# Design review: a helical minibinder for an ArsR family regulator

The site on this bacterial ArsR family transcriptional regulator poses a problem of mixed chemistry. Its mostly helical surface sets leucines, isoleucines and phenylalanines beside several acidic side chains and a few basic ones. A binder has to cover nonpolar surface while leaving each charge with water or a partner.

Target sequence: MLKDYEIERLSYLFKILGDPTRIKILSILDKKELCVNDIADKLNISVSAVSHQLNNLKVAKLVKSRRDGKNIYYTLDDDHVEKLFENALEHIRHG

Starting binder, 63 residues: SRPEAAIEFLEELIRVLRSDFGELIRAARERGDAAGEAYYEEWRRETVAFVERWIERFRRRLQ

The two are predicted to dock like this:
Amino acid sequence: MLKDYEIERLSYLFKILGDPTRIKILSILDKKELCVNDIADKLNISVSAVSHQLNNLKVAKLVKSRRDGKNIYYTLDDDHVEKLFENALEHIRHG
Amino acid sequence: SRPEAAIEFLEELIRVLRSDFGELIRAARERGDAAGEAYYEEWRRETVAFVERWIERFRRRLQ
């Protein structure tokens, strides 16, 4: 049976992990840099859907971008993801 | 240590994901929602894999 704090833990992680498309984007960017078109091709979804997800992930600081000429490349924001996981237990316990 | 705290959290998360997504998958199956069942199975698989890679990353930092 789920306790109230277990429900809060799930809610906290749903903000991070979202849905299958969101987690697939995060997984494909793990230790990689890809532009929107590469991500869309690899996941077989539209460029606009990927761009929308990347904007949300960037606001949440789960991905970061850099410009290289005409292309914008995305990758995981490893430092921020790491800090999120390191602090998650304390956050849940203290509220 | 911070890596140990992260591993503890992520391992607990995997236990919750496997338990609670199991309930979601069973509920979808019982109502005949094959698309929903596949959606939750995919979500669980992808999320567990992502979390397990991060656990391994933290474990390597402890070595």
């Amino acid at each position: 049976m789920l306790k109230d704090y277990e429900i809060e833990r799930l809610s906290y992680l749903f903000k991070i992990l979202g849905d299958p498309t969101r987690i697939k984007i995060l997984s494909i960017l793990d230790k990689k840099e890809l532009c929107v078109n590469d991500i869309a091709d690899k996941l077989n979804i539209s460029v606009s859907a990927v761009s929308h997800q990347l904007n949300n992930l960037k606001v949440a600081k789960l991905v970061k971008s850099r410009r290289d000429g005409k292309n914008i490349y995305y990758t995981l924001d490893d430092d921020h993801v790491e800090k999120l996981f390191e602090n998650a237990l304390e956050h849940i316990r203290h509220g | 240590s911070r890596p140990e705290a992260a591993i503890e959290f992520l391992e607990e998360l995997i236990r919750v994901l496997r338990s609670d997504f199991g309930e979601l998958i069973r509920a979808a199956r019982e109502r005949g929602d094959a698309a929903g069942e596949a959606y939750y199975e995919e979500w669980r698989r992808e999320t567990v894999a992502f979390v397990e890679r991060w656990i391994e990353r933290f474990r390597r930092r402890l070595q």

All structures and binding outcomes here are computed predictions, and none comes from an experiment. Every mutation is in the binder, which meets the target with two helices. Each mutant is made from and compared with the baseline, the best design up to that point.

1. Tyr39Met + Trp54Ala replaces two aromatics in helix 2. Tyr39 rests against target Pro20, and Trp54 against target Asp78, Val81, Glu82 and Phe85. The mutant is predicted to bind far worse, and no reliable complex emerges. Losing the broad indole ring is the likely cause, although the pair does not separate the two effects.

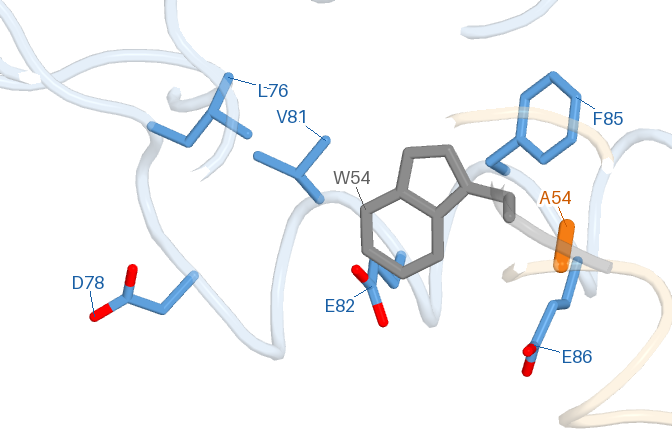
Trp54Ala, with the old side chain in gray, the new one in orange and target residues, including Asp78, Val81, Glu82 and Phe85, in blue. In every panel, a dashed line is a polar contact in that particular model; the discussion ignores those that don't recur across predictions.

2. Arg2Lys + Leu13Tyr alters helix 1, where Arg2 forms a salt bridge with target Glu86 and binder Leu13 has no consistent target contact. Computed binding goes down sharply, leaving the binder's placement uncertain. Lysine keeps the charge, so suspicion falls more on tyrosine, whose ring and hydroxyl may not fit the leucine's space.

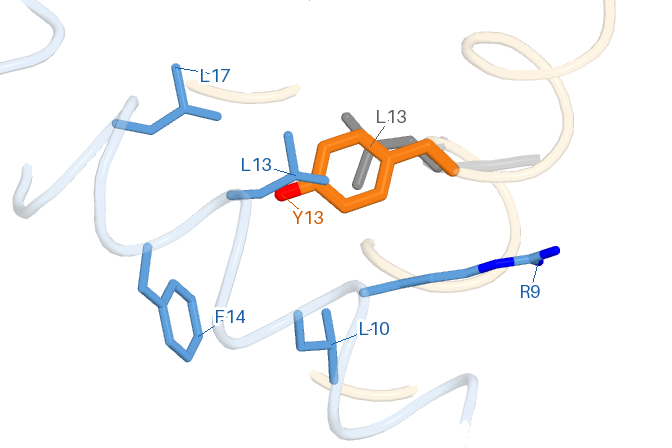
Leu13Tyr, overlaid on the baseline pose, near target Leu10, Leu13, Phe14 and Leu17.

3. Tyr39Leu alone removes the ring that lies against target Pro20. The mutant comes out ahead in the prediction and becomes the baseline. Leu39 makes no lasting target contact, but the binder shifts: its Phe9 and Val16 gain target Phe14, and its Leu17 gains target Ile23. Binder Phe9 leaves target Ile92, and binder Trp43 leaves target Gly18 and Asp19. The benefit seems indirect, with helix 1 settling onto nonpolar surface.

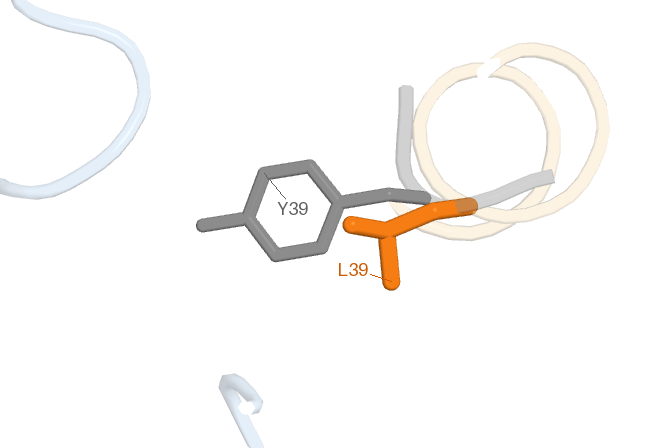
Tyr39Leu, with the old binder overlaid on the new pose and no target residue near enough to draw.

4. Leu13Phe + Thr47Trp enlarges two side chains. Binder Leu13 now touches target Phe14, and Thr47 touches target Ile23 and Lys24. Predicted binding is much weaker, with no dependable bound arrangement. Crowding at either position is a plausible cause.

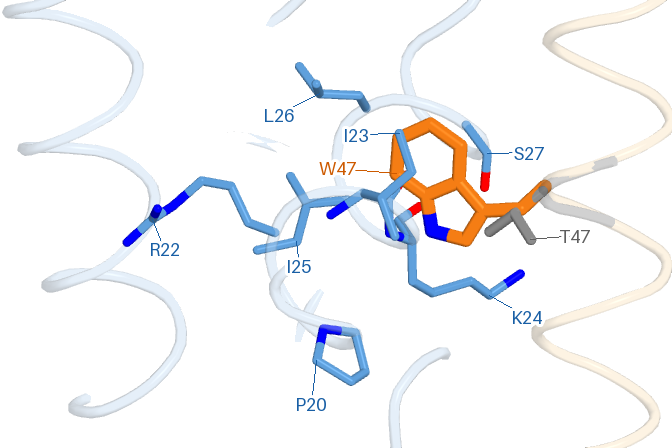
Thr47Trp, overlaid on the baseline pose, near target Pro20, Ile23, Lys24 and Ser27.

5. Phe50Gln + Trp54Ile changes successive turns of helix 2. Phe50 covers target Ile23, Leu26, Ser27, Asp30 and Leu76, while Trp54 covers target Asp78, Val81, Glu82 and Phe85. This mutant comes out far behind in the prediction and cannot be placed reliably. A polar amide and a smaller branched chain probably cannot supply the surface of two rings.

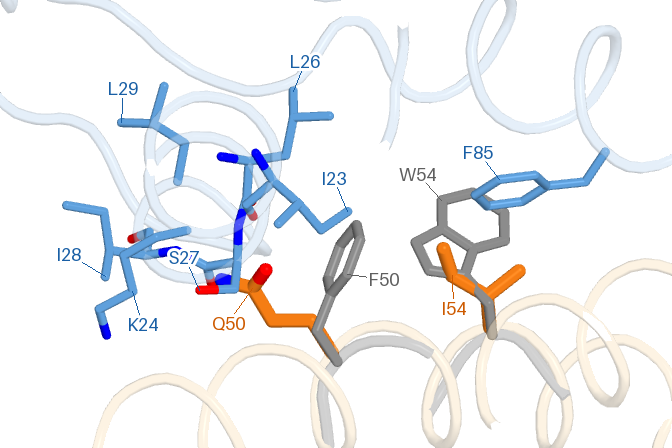
Phe50Gln + Trp54Ile, overlaid on the baseline pose, with target Ile23, Leu26, Ser27 and Phe85.

6. Glu12Asp + Arg61Ala shortens a glutamate lying along target Leu2, Leu10 and Phe14, and removes an arginine that bridges to target Glu82 and Glu86. Computed binding falls steeply, and the complex is unresolved. Either loss could matter: aspartate offers less hydrocarbon to nonpolar neighbours, and alanine cannot pair with acids.

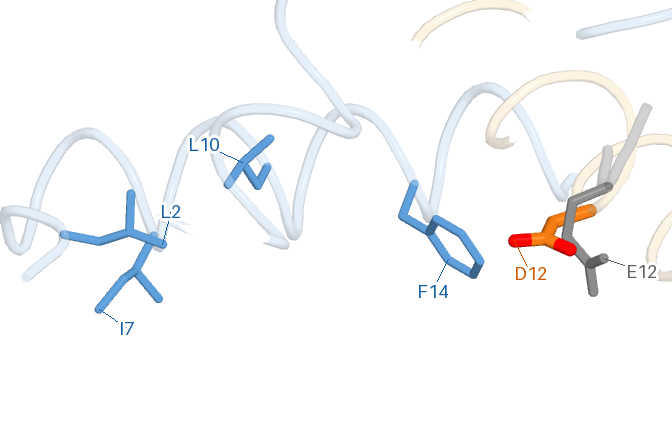
Glu12Asp beside target Leu2, Ile7, Leu10 and Phe14.

7. Val16Asp + Thr47Ser changes the valine against target Phe14 and the threonine against target Ile23 and Lys24. The mutant is predicted to bind far more weakly, with no trustworthy geometry to inspect. Burying a carboxylate against phenylalanine is probably costly, though losing the threonine methyl may contribute.

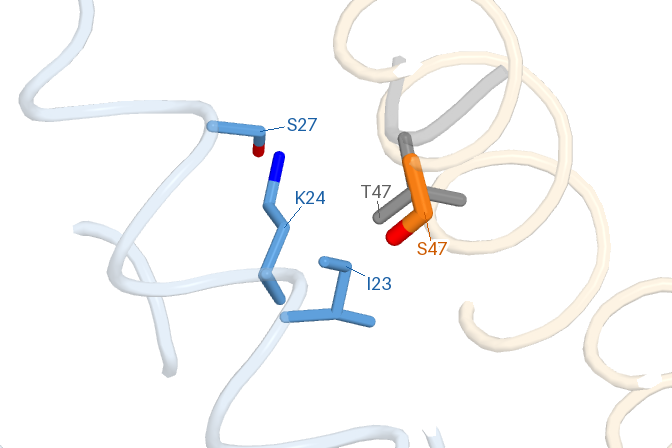
Thr47Ser beside target Ile23, Lys24 and Ser27.

8. Leu24Phe + Glu46Tyr puts aromatics in place of a leucine touching target Pro20 and a glutamate paired with target Lys24. Predicted binding is far worse. Phe24 has no steady partner, and Tyr46 lies against target Ile23 and Lys24 without the salt bridge. Helix 1 contacts also rearrange, with binder Phe9 trading target Phe14 for Ile92 and binder Leu17 trading target Ile23 for Phe14. The new contacts apparently do not repay those lost.

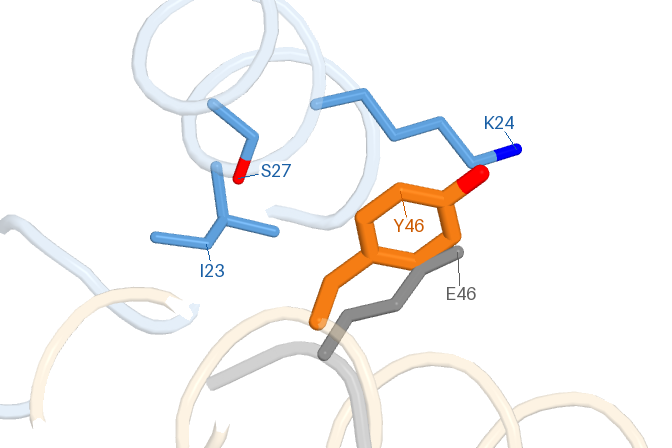
Glu46Tyr, with the old binder overlaid on the new pose, near target Ile23, Lys24 and Ser27.

9. Leu24His + Leu39Met replaces the leucine at target Pro20 and another with no regular target contact. Computed binding goes up, and both mutations join the baseline. His24 keeps the Pro20 contact, Met39 stays off the target, and binder Phe21 gains target Ile23. Histidine may suit this edge by offering a polar ring, but the contacts do not show which mutation helps. Met39 is evidently tolerated here, which points further to Trp54Ala in mutant 1.

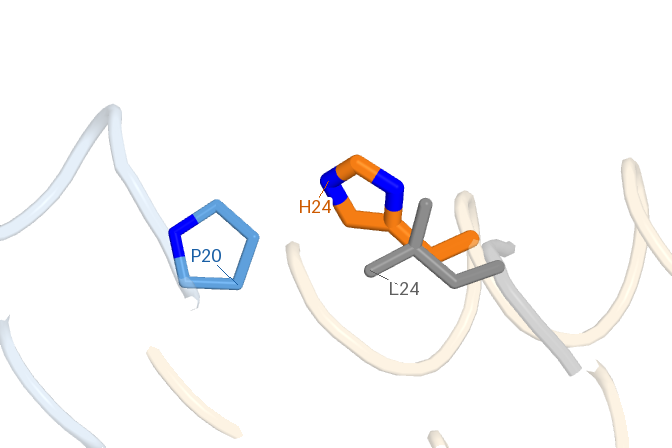
Leu24His beside target Pro20.

10. Glu46Gln + Trp54Leu neutralizes the partner of target Lys24 and shrinks the side chain now touching target Leu76, Val81, Glu82 and Phe85. The prediction puts this mutant far behind and gives it no settled position. Leucine, like alanine and isoleucine, may be too small for position 54, although the lost charge is also a candidate.

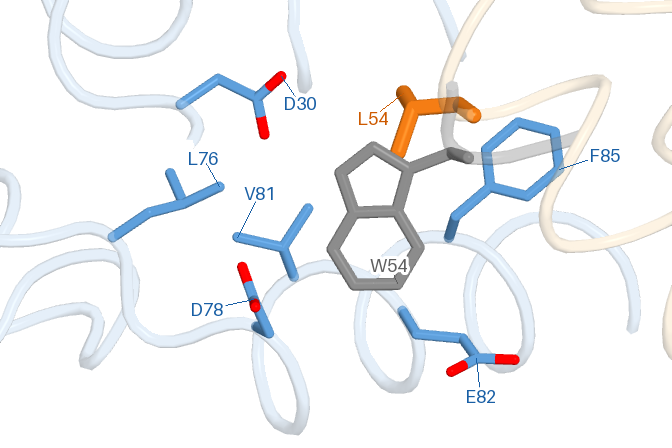
Trp54Leu among target Leu76, Val81, Glu82 and Phe85.

11. Glu8Met + Phe21Trp changes a glutamate that touches target Leu89 and bridges to Arg93, and a phenylalanine on target Pro20 and Ile23. The mutant is predicted to bind more weakly. Met8 turns to target Met1 and Leu2, Trp21 keeps only target Pro20, and binder His24 loses that proline. The larger ring may disturb the local fit.

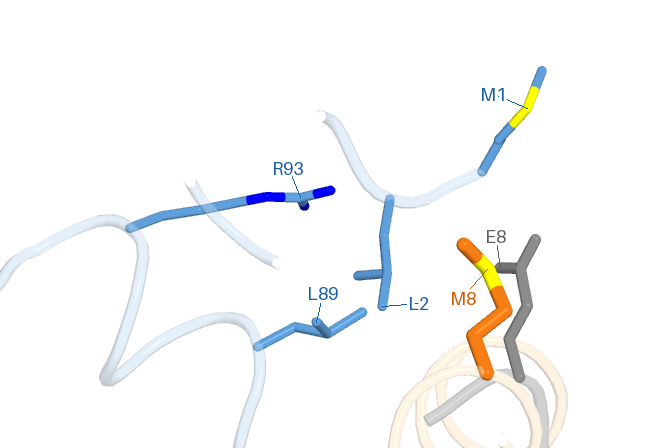
Glu8Met with target Met1, Leu2, Leu89 and Arg93.

12. Ala5Val + Arg53His enlarges an alanine that grazes target Glu86 and Leu89, and replaces the arginine paired with target Asp30. Computed binding drops a long way. Val5 meets target Leu89 and Glu90, and binder Arg2 gains a salt bridge to Glu90, but His53 only brushes target Asp30 and Lys31. Losing the Asp30 bridge probably outweighs the gains, since histidine is shorter and mostly neutral.

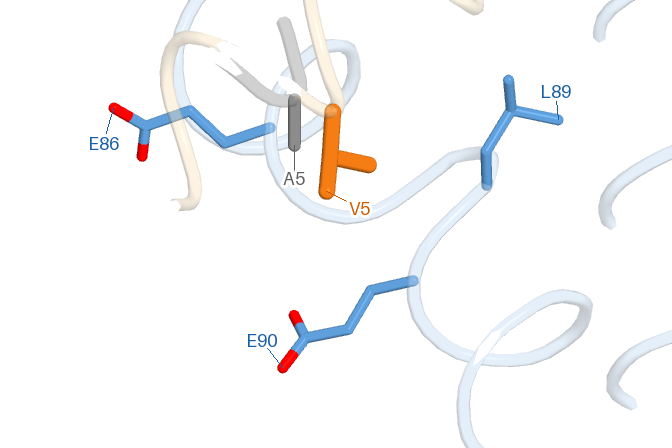
Ala5Val beside target Glu86, Leu89 and Glu90.

13. Arg2Ser + Ala5Glu alters the start of helix 1, where Arg2 lies against target Glu86 and Ala5 skims target Glu86 and Leu89. The pair is predicted to bind much worse. Ser2 hardly reaches Glu86, and Glu5 hardly reaches Leu89. Removing a positive charge and adding a negative one likely hurts beside this acidic stretch.

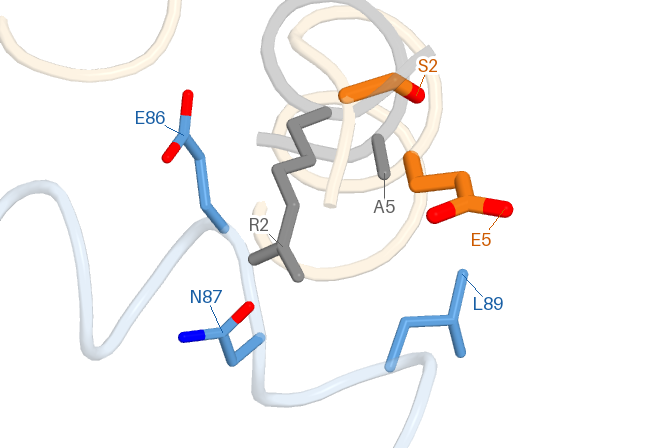
Arg2Ser + Ala5Glu near target Glu86, Asn87 and Leu89.

14. Ala6Leu + Arg53Tyr replaces an alanine set against target Phe85 and Glu86, and the arginine bridging to target Asp30. The mutant lands far behind in the prediction, without a credible docked structure. Tyrosine, like histidine, gives up the arginine's reliable charge, and leucine may also crowd position 6.

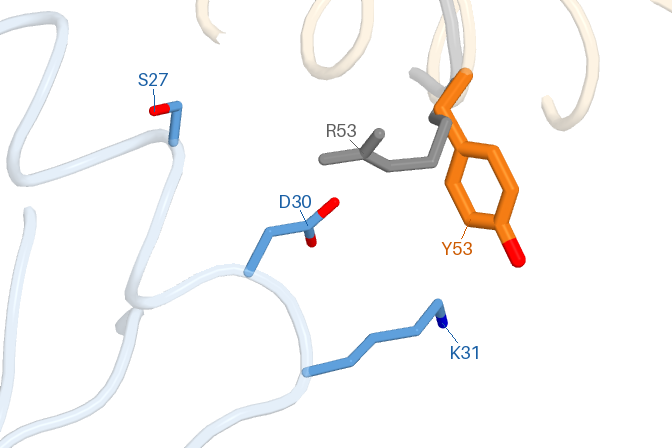
Arg53Tyr, overlaid on the baseline pose, near target Ser27, Asp30 and Lys31.

15. Glu8Ala + Asp20Asn removes two negative charges. Glu8 touches target Leu89 and pairs with Arg93, while Asp20 has no stable target contact. The mutant is predicted to bind more tightly, and both mutations are carried forward. Ala8 touches target Leu2, and Asn20 hydrogen bonds to the backbone of target Gly18. That bond may explain the gain, since an amide can donate where a carboxylate cannot, and less negative charge may also help.

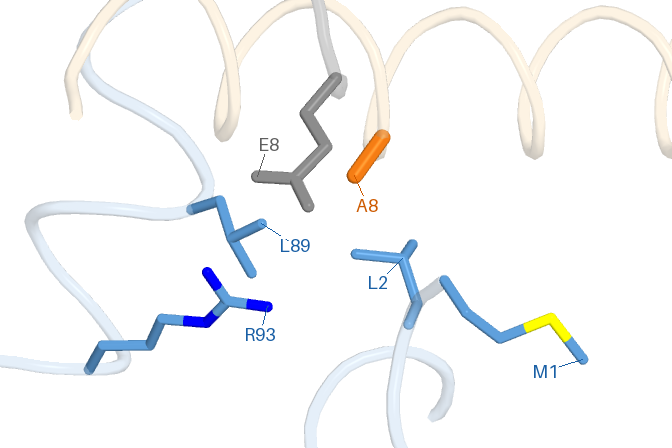
Glu8Ala with target Met1, Leu2, Leu89 and Arg93.

16. Arg2Leu + Ala6Ile adds hydrocarbon where Arg2 now lightly contacts target Glu86, Asn87 and Glu90, and Ala6 sits on target Phe85. Computed binding goes down. Both new side chains reach target Leu89, and binder Trp54 trades target Glu82 for Leu17. Binder Phe9 loses target Ala88, and binder Trp43 loses target Pro20. Extra bulk at this end may loosen the fit elsewhere.

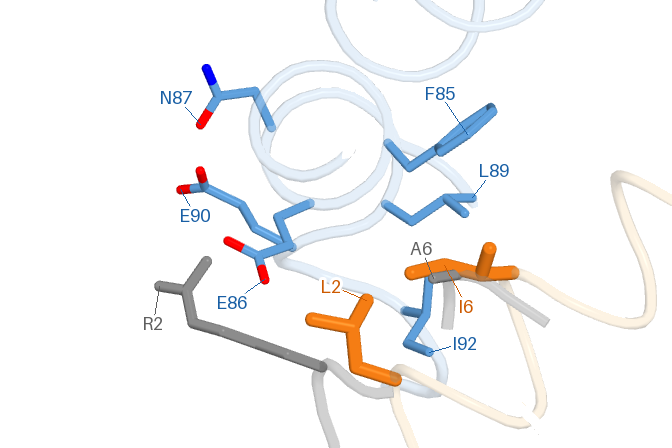
Arg2Leu + Ala6Ile near target Phe85, Glu86, Leu89 and Glu90.

17. Arg2Lys + Phe9Lys changes the same lightly engaged arginine and a ring surrounded by target Leu10, Leu13, Phe14, Leu17, Phe85 and Ala88. Predicted binding is far weaker. The binder shifts, Lys2 has no steady contact, and Lys9 reaches only target Ile92. Binder Ala6 loses target Phe85, and binder Glu12 loses target Phe14. The likeliest cause is that this nonpolar pocket cannot accommodate a charge.

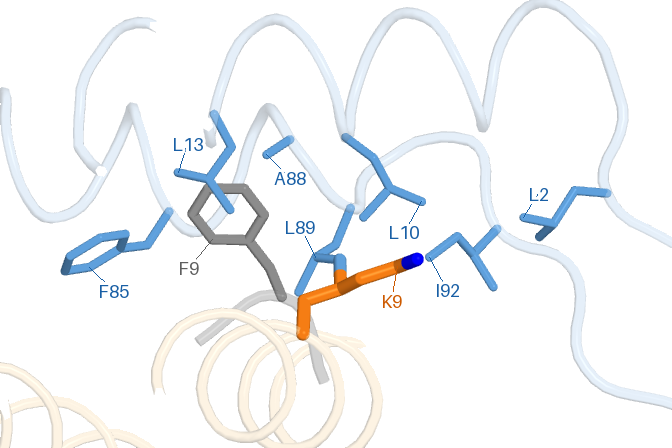
Phe9Lys with target Leu10, Leu13, Phe85, Ala88 and Ile92.

The best design overall is mutant 15, which differs from the start by Glu8Ala + Asp20Asn + Leu24His + Tyr39Met. It is predicted to bind far better than the starting design, and its interface is modelled with confidence.

Final sequence: SRPEAAIAFLEELIRVLRSNFGEHIRAARERGDAAGEAMYEEWRRETVAFVERWIERFRRRLQ

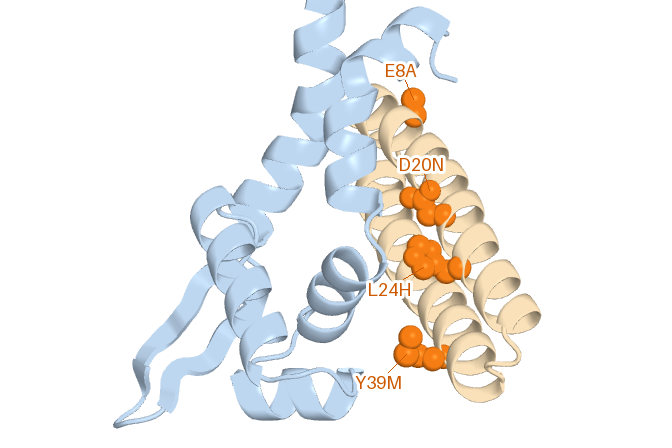
The whole final complex, with the target in pale blue, the binder in pale orange and the side chains that differ from the start as orange spheres.

The predictions favor a binder with an aromatic centre. Binder Phe9 fills the pocket around target Phe14 and Phe85, Phe50 covers target Ile23, Leu26 and Leu76, and Trp54 covers target Val81 and Phe85. Every mutant replacing one of these rings comes out far behind, although each carries a second mutation. Around them, the favored binder keeps modest side chains at Ala6, Leu13, Val16 and Thr47, with its Leu17 against target Ile23 and its Glu12 along target Phe14.

At the rim, the predictions favor complementary charges: binder Glu46 for target Lys24, Arg53 for target Asp30, and Arg57 and Arg61 for the acidic patch at target Glu82 and Glu86. The bridge to target Arg93 appears dispensable. Near target Gly18 and Pro20, the favored design has polar Asn20 and His24 beside Phe21. Binder position 39 does better with leucine than tyrosine, the only preference shown by a single mutation, and also accepts methionine.

The changes to avoid, as inferred from paired mutations, are charges at binder positions 9 and 16, extra bulk at 6, 13, 21 and 47, added negative charge near target Glu86, and loss of the helix 2 salt bridges. An added nonpolar contact does not by itself improve predicted binding, so it should be weighed against what the rest of the interface gives up.